The target is a ProQ/FinO domain-containing protein from Rhizobium sp. MHM7A.

Target sequence: MRRSSLAWRRRMAKRLGQQDREAVLDFHKLLAKNHPQTFSDPASPVARLAPLKVGIHRDLCEKYPDVSKKTIRNFVNGYVYHPAYLRLTAVAQTNRIDLEGQVSGVVTEEQAQHSLALMEKHAAERKARQQSKSA

Starting nanobody, numbered sequentially along the chain: EVQLVESGGGLVQAGGSLRLSCAASGSDLEENINRWYRQAPGKQRELVASIGWFGYTNYVDSVKGRFTISRDNAENTLYLQMNSLKPEDTAVYYCWDKDVLGNGVEYWGQGTQVTVSS

Computed backbone of the complex, before any changes:
């Protein structure tokens, strides 16, 4: 996995414009409606989160041809690189689920180590921002 | 140990505004679900607003359009901007934090008083 590509995607996700964020929200709500065993309504106070099937992006593109590939990519990046999601994928052998909520693979040891590395990078960036504001 | 410290409450005239803050330590708000609750004298504690992992928000009908919940992930702080305040908004306001994916323990702040005079 290319580390510079992942860091670039995180920064792009942080700087989505309002229209792009609204499209992602609309798509997330649609997914919660159509695939309630896998996705929760993002505004719901009762929510769940689980590791997704490897290749879920392709499944989404195939199932939702009328949704722009940009929106699907922005959704997936924001979802799978979120710190809460990374905590789940930092544990090897955790089940992954497909669009129907069925088990489709597990988090591998390599994937778990990758998630742990991203979590450590998140924590270091947060600490650095807090220290610079205190100075 | 998780600590939530509310501030920003006070006395305000109807139509006024207040901004409540909740500084968190021992918990990373971005990884959790966060809410504001309030409790008026003699009433049950009620949900006011919530914000989820992805920053999307939900409000009780009585505050929609007047209150805005937000979270500053870099500062690990939860906010409630309260505009167009009414006497019925008078209550103790509580910050709430829950790691739904982890141990599921709910953490509460000690509350901050908001009093809206007519």
């Amino acid at each position: 996995m290319r580390r510079s590509s992942l860091a670039w995607r995180r920064r792009m996700a942080k700087r989505l414009g309002q229209q792009d964020r609204e499209a992602v929200l609309d798509f997330h709500k649609l997914l919660a409606k159509n695939h309630p065993q896998t996705f929760s309504d993002p505004a719901s106070p009762v929510a769940r989160l689980a590791p997704l099937k490897v290749g879920i992006h392709r499944d989404l593109c195939e199932k939702y041809p009328d949704v722009s590939k940009k929106t699907i990519r922005n959704f997936v990046n924001g979802y799978v690189y979120h710190p809460a999601y990374l905590r789940l994928t930092a544990v090897a052998q955790t089940n992954r689920i497909d669009l129907e909520g069925q088990v489709s693979g597990v988090v591998t040891e390599e994937q778990a180590q990758h998630s742990l590395a991203l979590m450590e990078k998140h924590a270091a960036e947060r600490k650095a921002r807090q220290q610079s504001k205190s100075a | 140990e998780v600590q939530l410290v509310e501030s920003g409450g006070g006395l305000v005239q109807a139509g006024g505004s207040l901004r409540l803050s909740c500084a968190a330590s021992g918990s990373d708000l971005e990884e959790n679900i966060n809410r504001w609750y309030r409790q008026a004298p003699g009433k049950q504690r009620e949900l006011v607003a919530s914000i989820g992992w992805f920053g999307y928000t939900n409000y009780v009908d009585s505050v929609k359009g007047r209150f805005t919940i937000s979270r500053d992930n870099a500062e690990n702080t939860l906010y409630l901007q309260m505009n167009s305040l009414k006497p019925e908004d008078t209550a103790v306001y509580y910050c709430w934090d829950k790691d739904v994916l982890g141990n599921g323990v709910e953490y509460w702040g000690q509350g901050t008083q908001v009093t809206v005079s007519s």

Every structure and outcome here is a computed prediction, and none has been tested by experiment.

## Mutant 1: D99E

Binder D99, in CDR3, forms a salt bridge with target R87, and D99E lengthens it by one carbon. The variant behaves as a severely compromised binder in the prediction, so the starting design remains the incumbent, the best so far. No reliable binding pose emerges. Since the charge is unchanged, reach and geometry probably matter here.

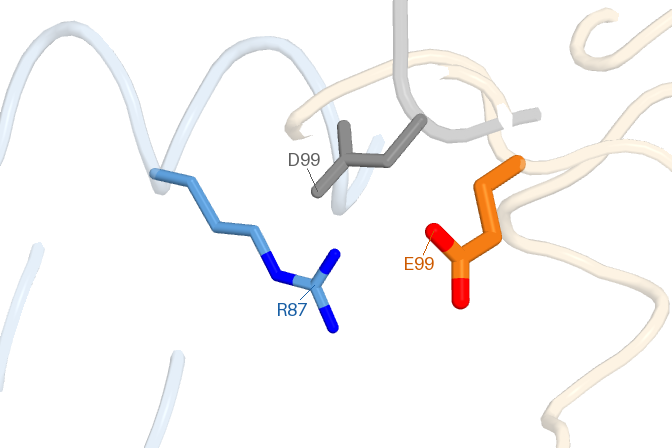
D99E beside target R87, with the old side chain in gray, the new one in orange and the target in blue. In every panel, a dashed line is a polar contact in that particular model; the text counts only contacts that most of the models share.

## Mutant 2: L101V

Binder L101, in CDR3, rests against target L49, A84 and L88. I'd call L101V a predicted winner for binding, and it becomes the incumbent. Valine keeps L49 and L88 but gives up A84. The shorter, more rigid side chain may fit this hydrophobic patch more easily, although the contacts alone do not explain the gain.

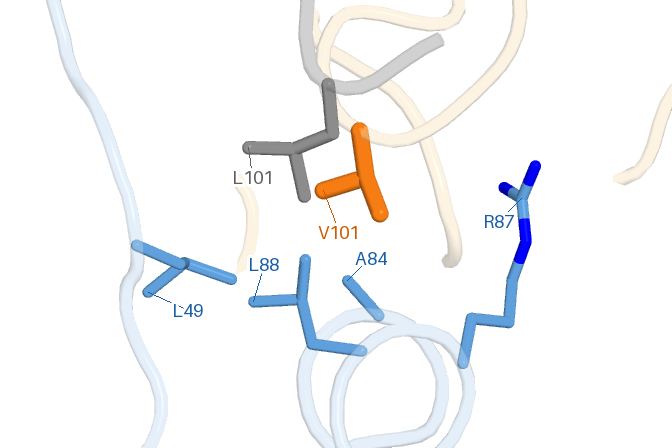
L101V among target L49, A84, R87 and L88.

## Mutant 3: D28M/W53M

Binder D28, in CDR1, pairs with the charge of target R126. Binder W53, in CDR2, lies against target A47, R48, L49, H82 and A84, and its backbone hydrogen-bonds to H82. In silico, the D28M/W53M variant's affinity falls far below the incumbent's.

M28 touches R126 without a salt bridge, and M53 keeps only H82. Despite new contacts elsewhere, binder R35 and N58 lose their hydrogen bonds to the target backbone. Either swap could be responsible.

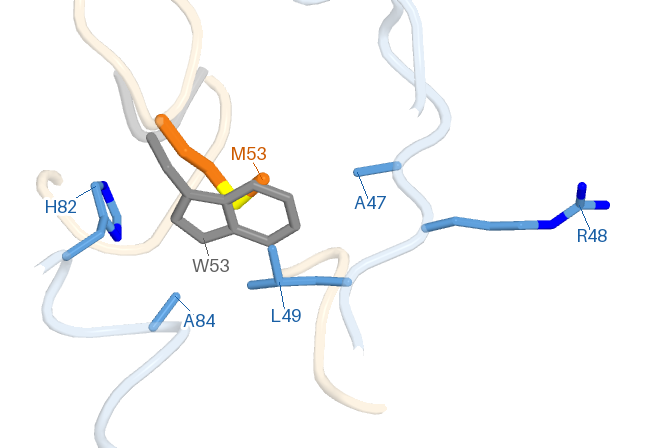
W53M with target A47, R48, L49, H82 and A84.

## Mutant 4: N32H/W53M

Binder N32, in CDR1, only grazes target R87, while W53 covers the target patch around L49 and H82. When it comes to N32H/W53M, predicted binding gets much worse. H32 stays just as marginal, and M53 retains only its backbone bond to H82. Losing the broad indole ring is the likelier cause, though this pair does not isolate it.

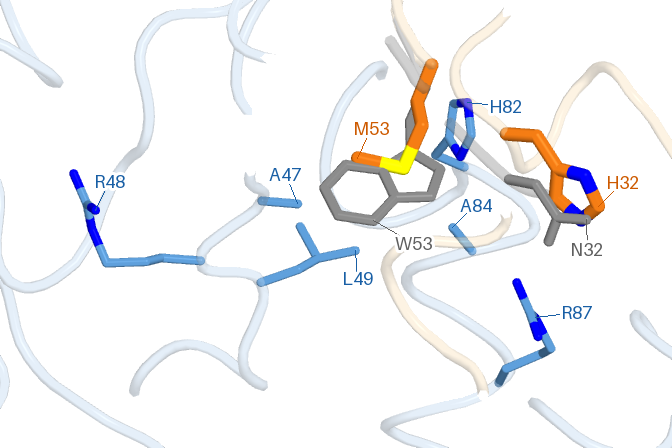
N32H/W53M near target L49, H82, A84 and R87.

## Mutant 5: E30S/F54L

Binder E30, in CDR1, touches target P83 and forms a salt bridge with R126. Binder F54, in CDR2, nestles among target H28, L49, Y79 and H82. Variant E30S/F54L is modelled as a far poorer binder. Its placement on the target is uncertain, perhaps because a charge pair and an aromatic ring disappear together.

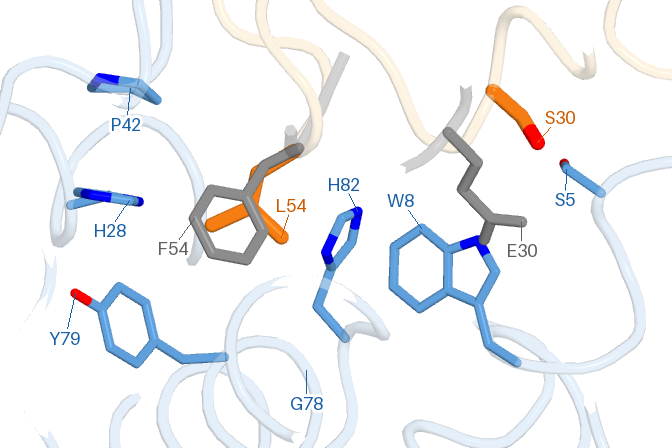
E30S/F54L with target residues including H28, Y79 and H82.

## Mutant 6: N58Y/V101L

Binder N58, in CDR2, hydrogen-bonds to the backbone of target A43, and binder V101 contacts target L49 and L88. I'd call N58Y/V101L a loser for predicted binding. Y58 merely brushes A43, while L101 regains A84. Restoring leucine undoes the earlier improvement and may account for the decline, so the cost of the lost hydrogen bond is unclear.

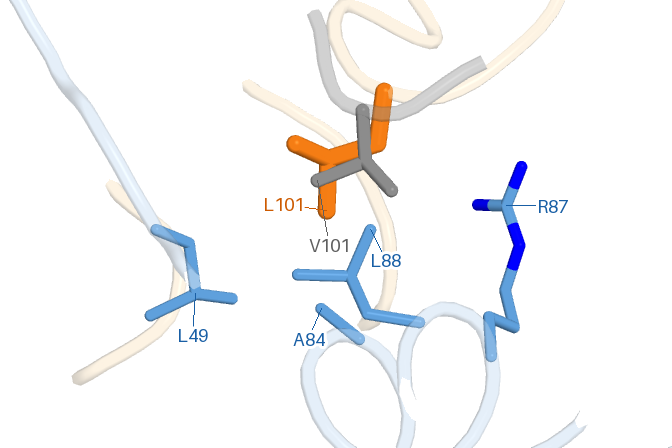
V101L among target L49, A84, R87 and L88.

## Mutant 7: D99K

D99K reverses the charge of the binder aspartate that pairs with target R87. Computed affinity declines steeply relative to the incumbent, and the complex has no dependable pose. Lysine would be expected to repel arginine, but glutamate also fares badly here, so the position seems to need both a negative charge and a short side chain.

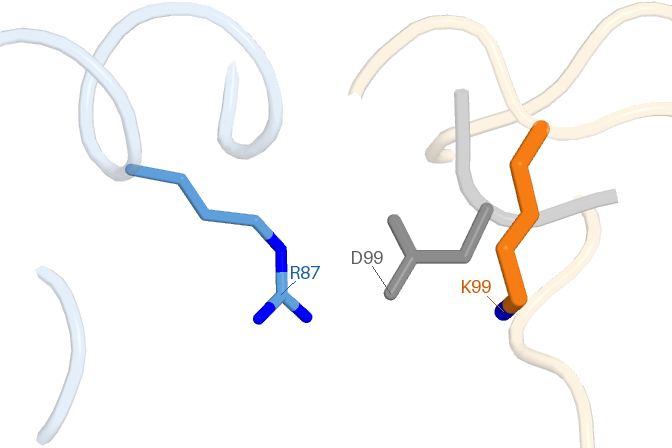
D99K beside target R87.

## Mutant 8: W53M

This swap alone replaces the binder tryptophan spanning target A47, R48, L49, H82 and A84. With W53M, predicted binding gets worse. Methionine keeps L49 and the backbone bond to H82, and fresh contacts from binder E30, I33 and V101 do not make up the loss.

A thin, flexible chain probably cannot cover the surface that a flat ring does. The drop is smaller than in mutants 3 and 4, suggesting that D28M and N32H each add a cost alongside W53M.

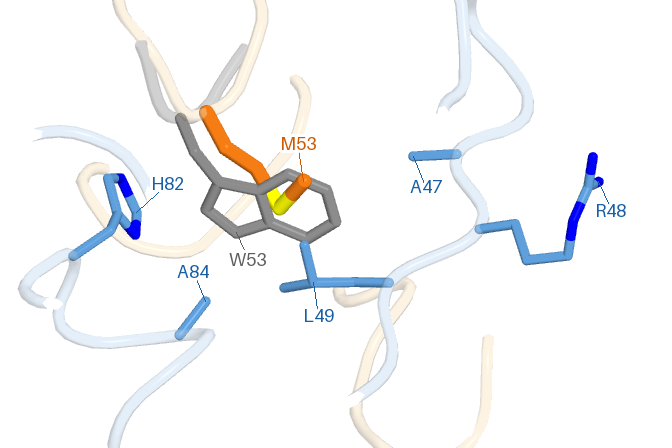
W53M against target A47, R48, L49, H82 and A84.

## Mutant 9: F54H/Y56Q

In CDR2, binder F54 sits among target H28, L49, Y79 and H82, while binder Y56 leans on target L25 and P42. Variant F54H/Y56Q behaves as a badly compromised binder in the prediction. No trustworthy pose is available to show new contacts. Both swaps raise polarity where the binder relies on ring packing, a plausible cause that cannot be pinned on either.

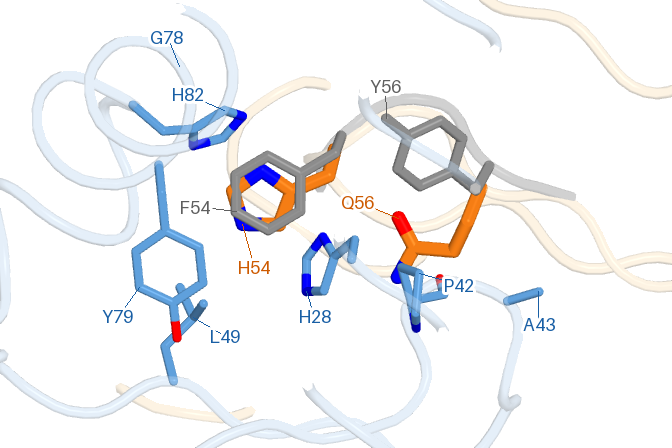
F54H/Y56Q laid onto the earlier design's pose, near target H28, P42, L49, Y79 and H82.

## Mutant 10: F54L

F54L keeps the binder position hydrophobic but removes the ring facing target H28, L49, Y79 and H82. I'd call it a heavy loser for modelled binding. Leucine reaches only H82, and neighbouring binder W53 trades target A47 and R48 for Y79. Hydrophobicity alone appears insufficient in this largely aromatic pocket. The swap could also explain much of the drop in mutant 5.

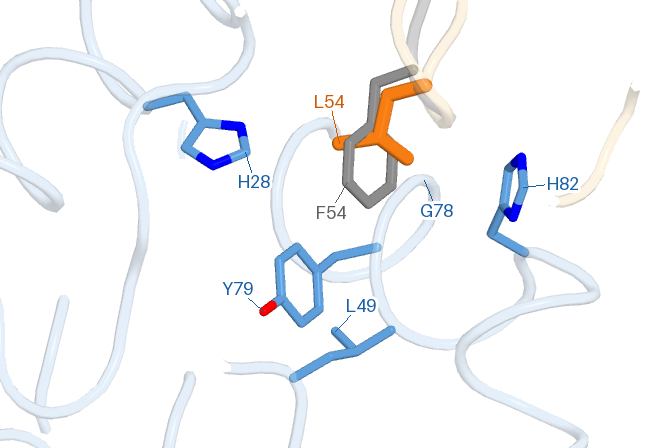
F54L with target H28, L49, G78, Y79 and H82.

## Mutant 11: E30L/V100W

Binder E30 engages target P83 and R126, whereas binder V100, in CDR3, scarcely reaches target A47. In silico, the E30L/V100W variant's affinity drops sharply. The binder finds no convincing position. The removed charge, crowding by the bulky tryptophan, or both may be to blame.

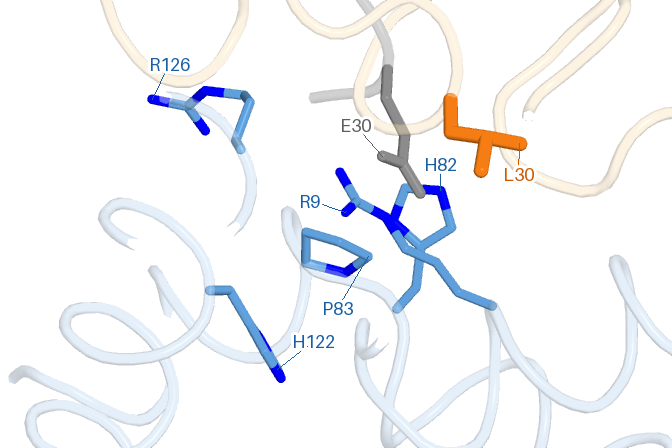
E30L near target H82, P83 and R126.

## Mutant 12: E30T/E31W

The binder's CDR1 glutamates both touch target P83, with E30 bridging to target R126 and E31 to target R87. Now, when it comes to E30T/E31W, expected binding gets far worse. The pose is too uncertain to interpret, but removing both acids probably weakens the electrostatic match with these arginines.

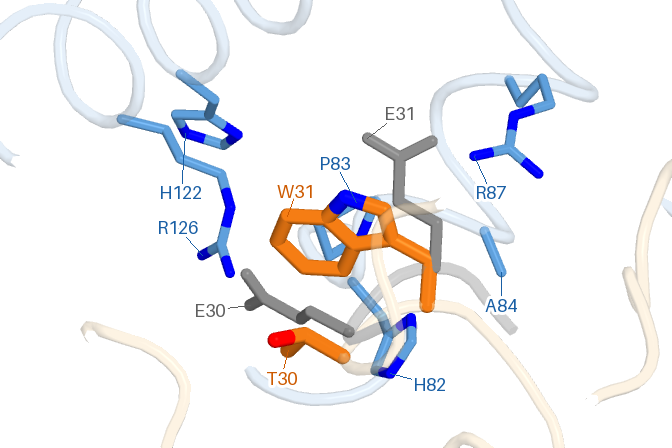
E30T/E31W near target P83, R87 and R126.

## Mutant 13: T57I

Binder T57, in CDR2, makes only glancing contact with target A43. Variant T57I behaves as a much weaker binder in the computation, with no well-defined pose. The contacts do not explain this. The threonine hydroxyl might help shape the loop, but that is conjecture.

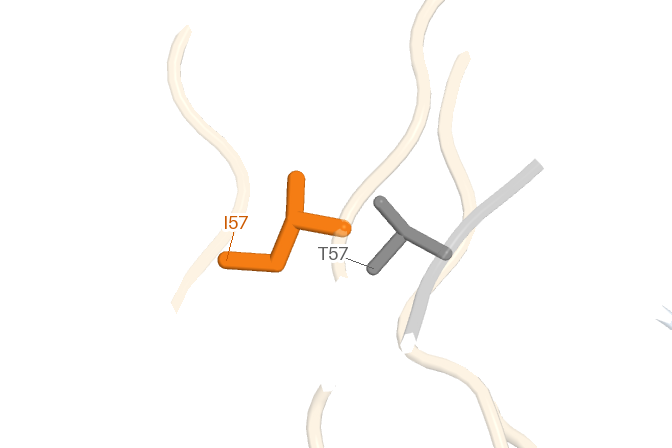
T57I, with no target residue close enough to be drawn.

## Mutant 14: S50A/Y56E

Binder S50, in CDR2, skims target P45, and binder Y56 rests on target L25 and P42. I'd call S50A/Y56E a winner for predicted binding, and both swaps join L101V in the new incumbent.

A50 sits against target P42 and A43, while E56 keeps P42 but not L25. Binder I33 gains P42, and binder R35 moves its hydrogen bond from the backbone of target P45 to that of P42. Binder E31 adds a backbone bond to target R87, although binder E30 loses target P83 and W53 loses target A47.

The small, nonpolar alanine may let the target's P42 loop settle more snugly, and glutamate may suit nearby target K29. Neither swap is tested alone, so the credit stays with the pair.

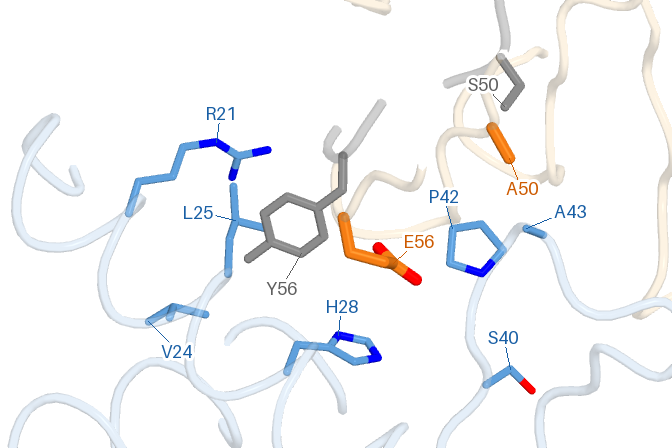
S50A/Y56E with target residues including L25, P42 and A43.

## Mutant 15: G52E/T57Y

Binder G52, in CDR2, lies at the edge of contact with target P42, and binder T57 now grazes target K29 and P42. The G52E/T57Y variant's computed affinity falls far below the incumbent's, and no credible pose results. There may be no room for a side chain at 52, but position 57 has already proved sensitive by itself.

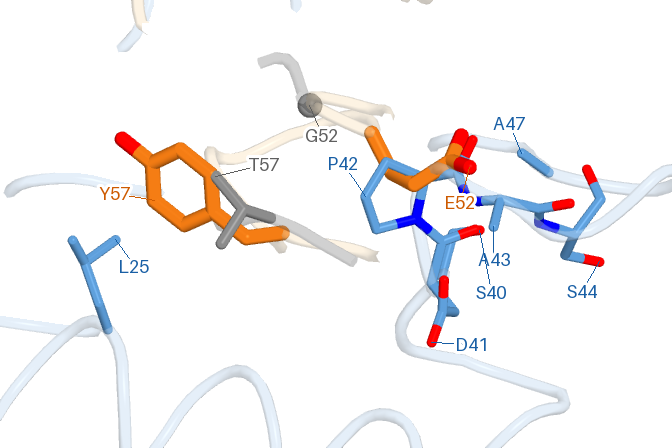
G52E/T57Y laid onto the earlier design's pose, near target D41, P42 and A43.

## Mutant 16: E56K/V100L

Binder E56 contacts target P42, and binder V100 lightly brushes target A47 and R48. When it comes to E56K/V100L, predicted binding gets much worse.

K56 touches target K29 and P42 and forms a salt bridge with D41, while L100 meets A47. However, binder E31 loses its backbone bond to target R87, N58 its packing against target D41, and V101 its contact with target L49. These losses, or repulsion from K29, may outweigh the new salt bridge, though the two swaps cannot be separated.

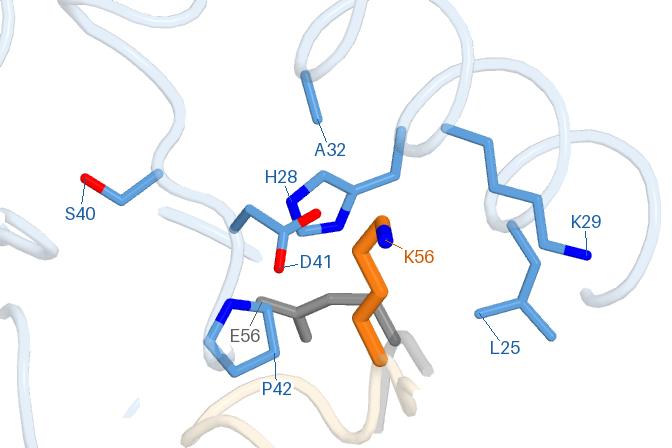
E56K near target K29, D41 and P42.

## Mutant 17: F54H

F54H puts a smaller, polar ring where the binder's phenylalanine meets target H28, L49, Y79 and H82. The variant is modelled as a greatly compromised binder. The pose changes, with H54 lying against target V24, L25, H28 and F75 and hydrogen-bonding to H28. Together with F54L, this suggests that the original pocket needs a side chain that is both aromatic and nonpolar.

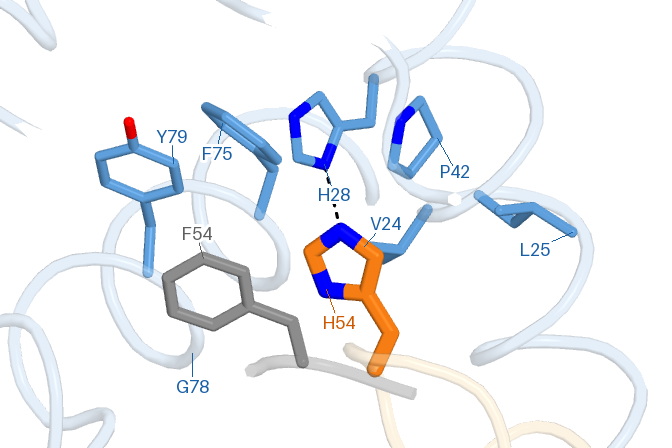
F54H with target residues including V24, L25, H28 and F75.

## What the target wants

The best design carries S50A/Y56E/L101V. It is predicted to bind far better than the starting nanobody, and its interface is modelled with confidence.

Final sequence: EVQLVESGGGLVQAGGSLRLSCAASGSDLEENINRWYRQAPGKQRELVAAIGWFGETNYVDSVKGRFTISRDNAENTLYLQMNSLKPEDTAVYYCWDKDVVGNGVEYWGQGTQVTVSS

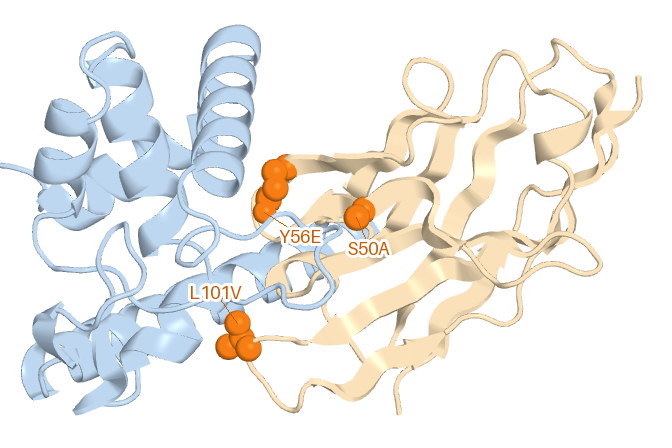
The whole final complex, with the target in pale blue, the binder in pale orange and the side chains changed from the start as orange spheres.

The predictions favor a binder with large aromatic residues, W53 and F54, covering the target surface around L49 and H82. Beside them, compact V101 suits target L49 and L88 better than leucine does. They also favor acids facing the target's basic residues, above all the short D99 at target R87. In the final model, binder E31 pairs with target R87 and R126, D28 with target R126, and framework E75 with target K133, though none of these is tested alone.

At the target's P42 loop, the predictions prefer small A50 together with acidic E56, supported by hydrogen bonds from binder R35 and N58. They disfavor shrinking the binder's central rings, making position 54 polar, lengthening D99 or reversing its charge, and replacing T57 with isoleucine, however peripheral that threonine looks.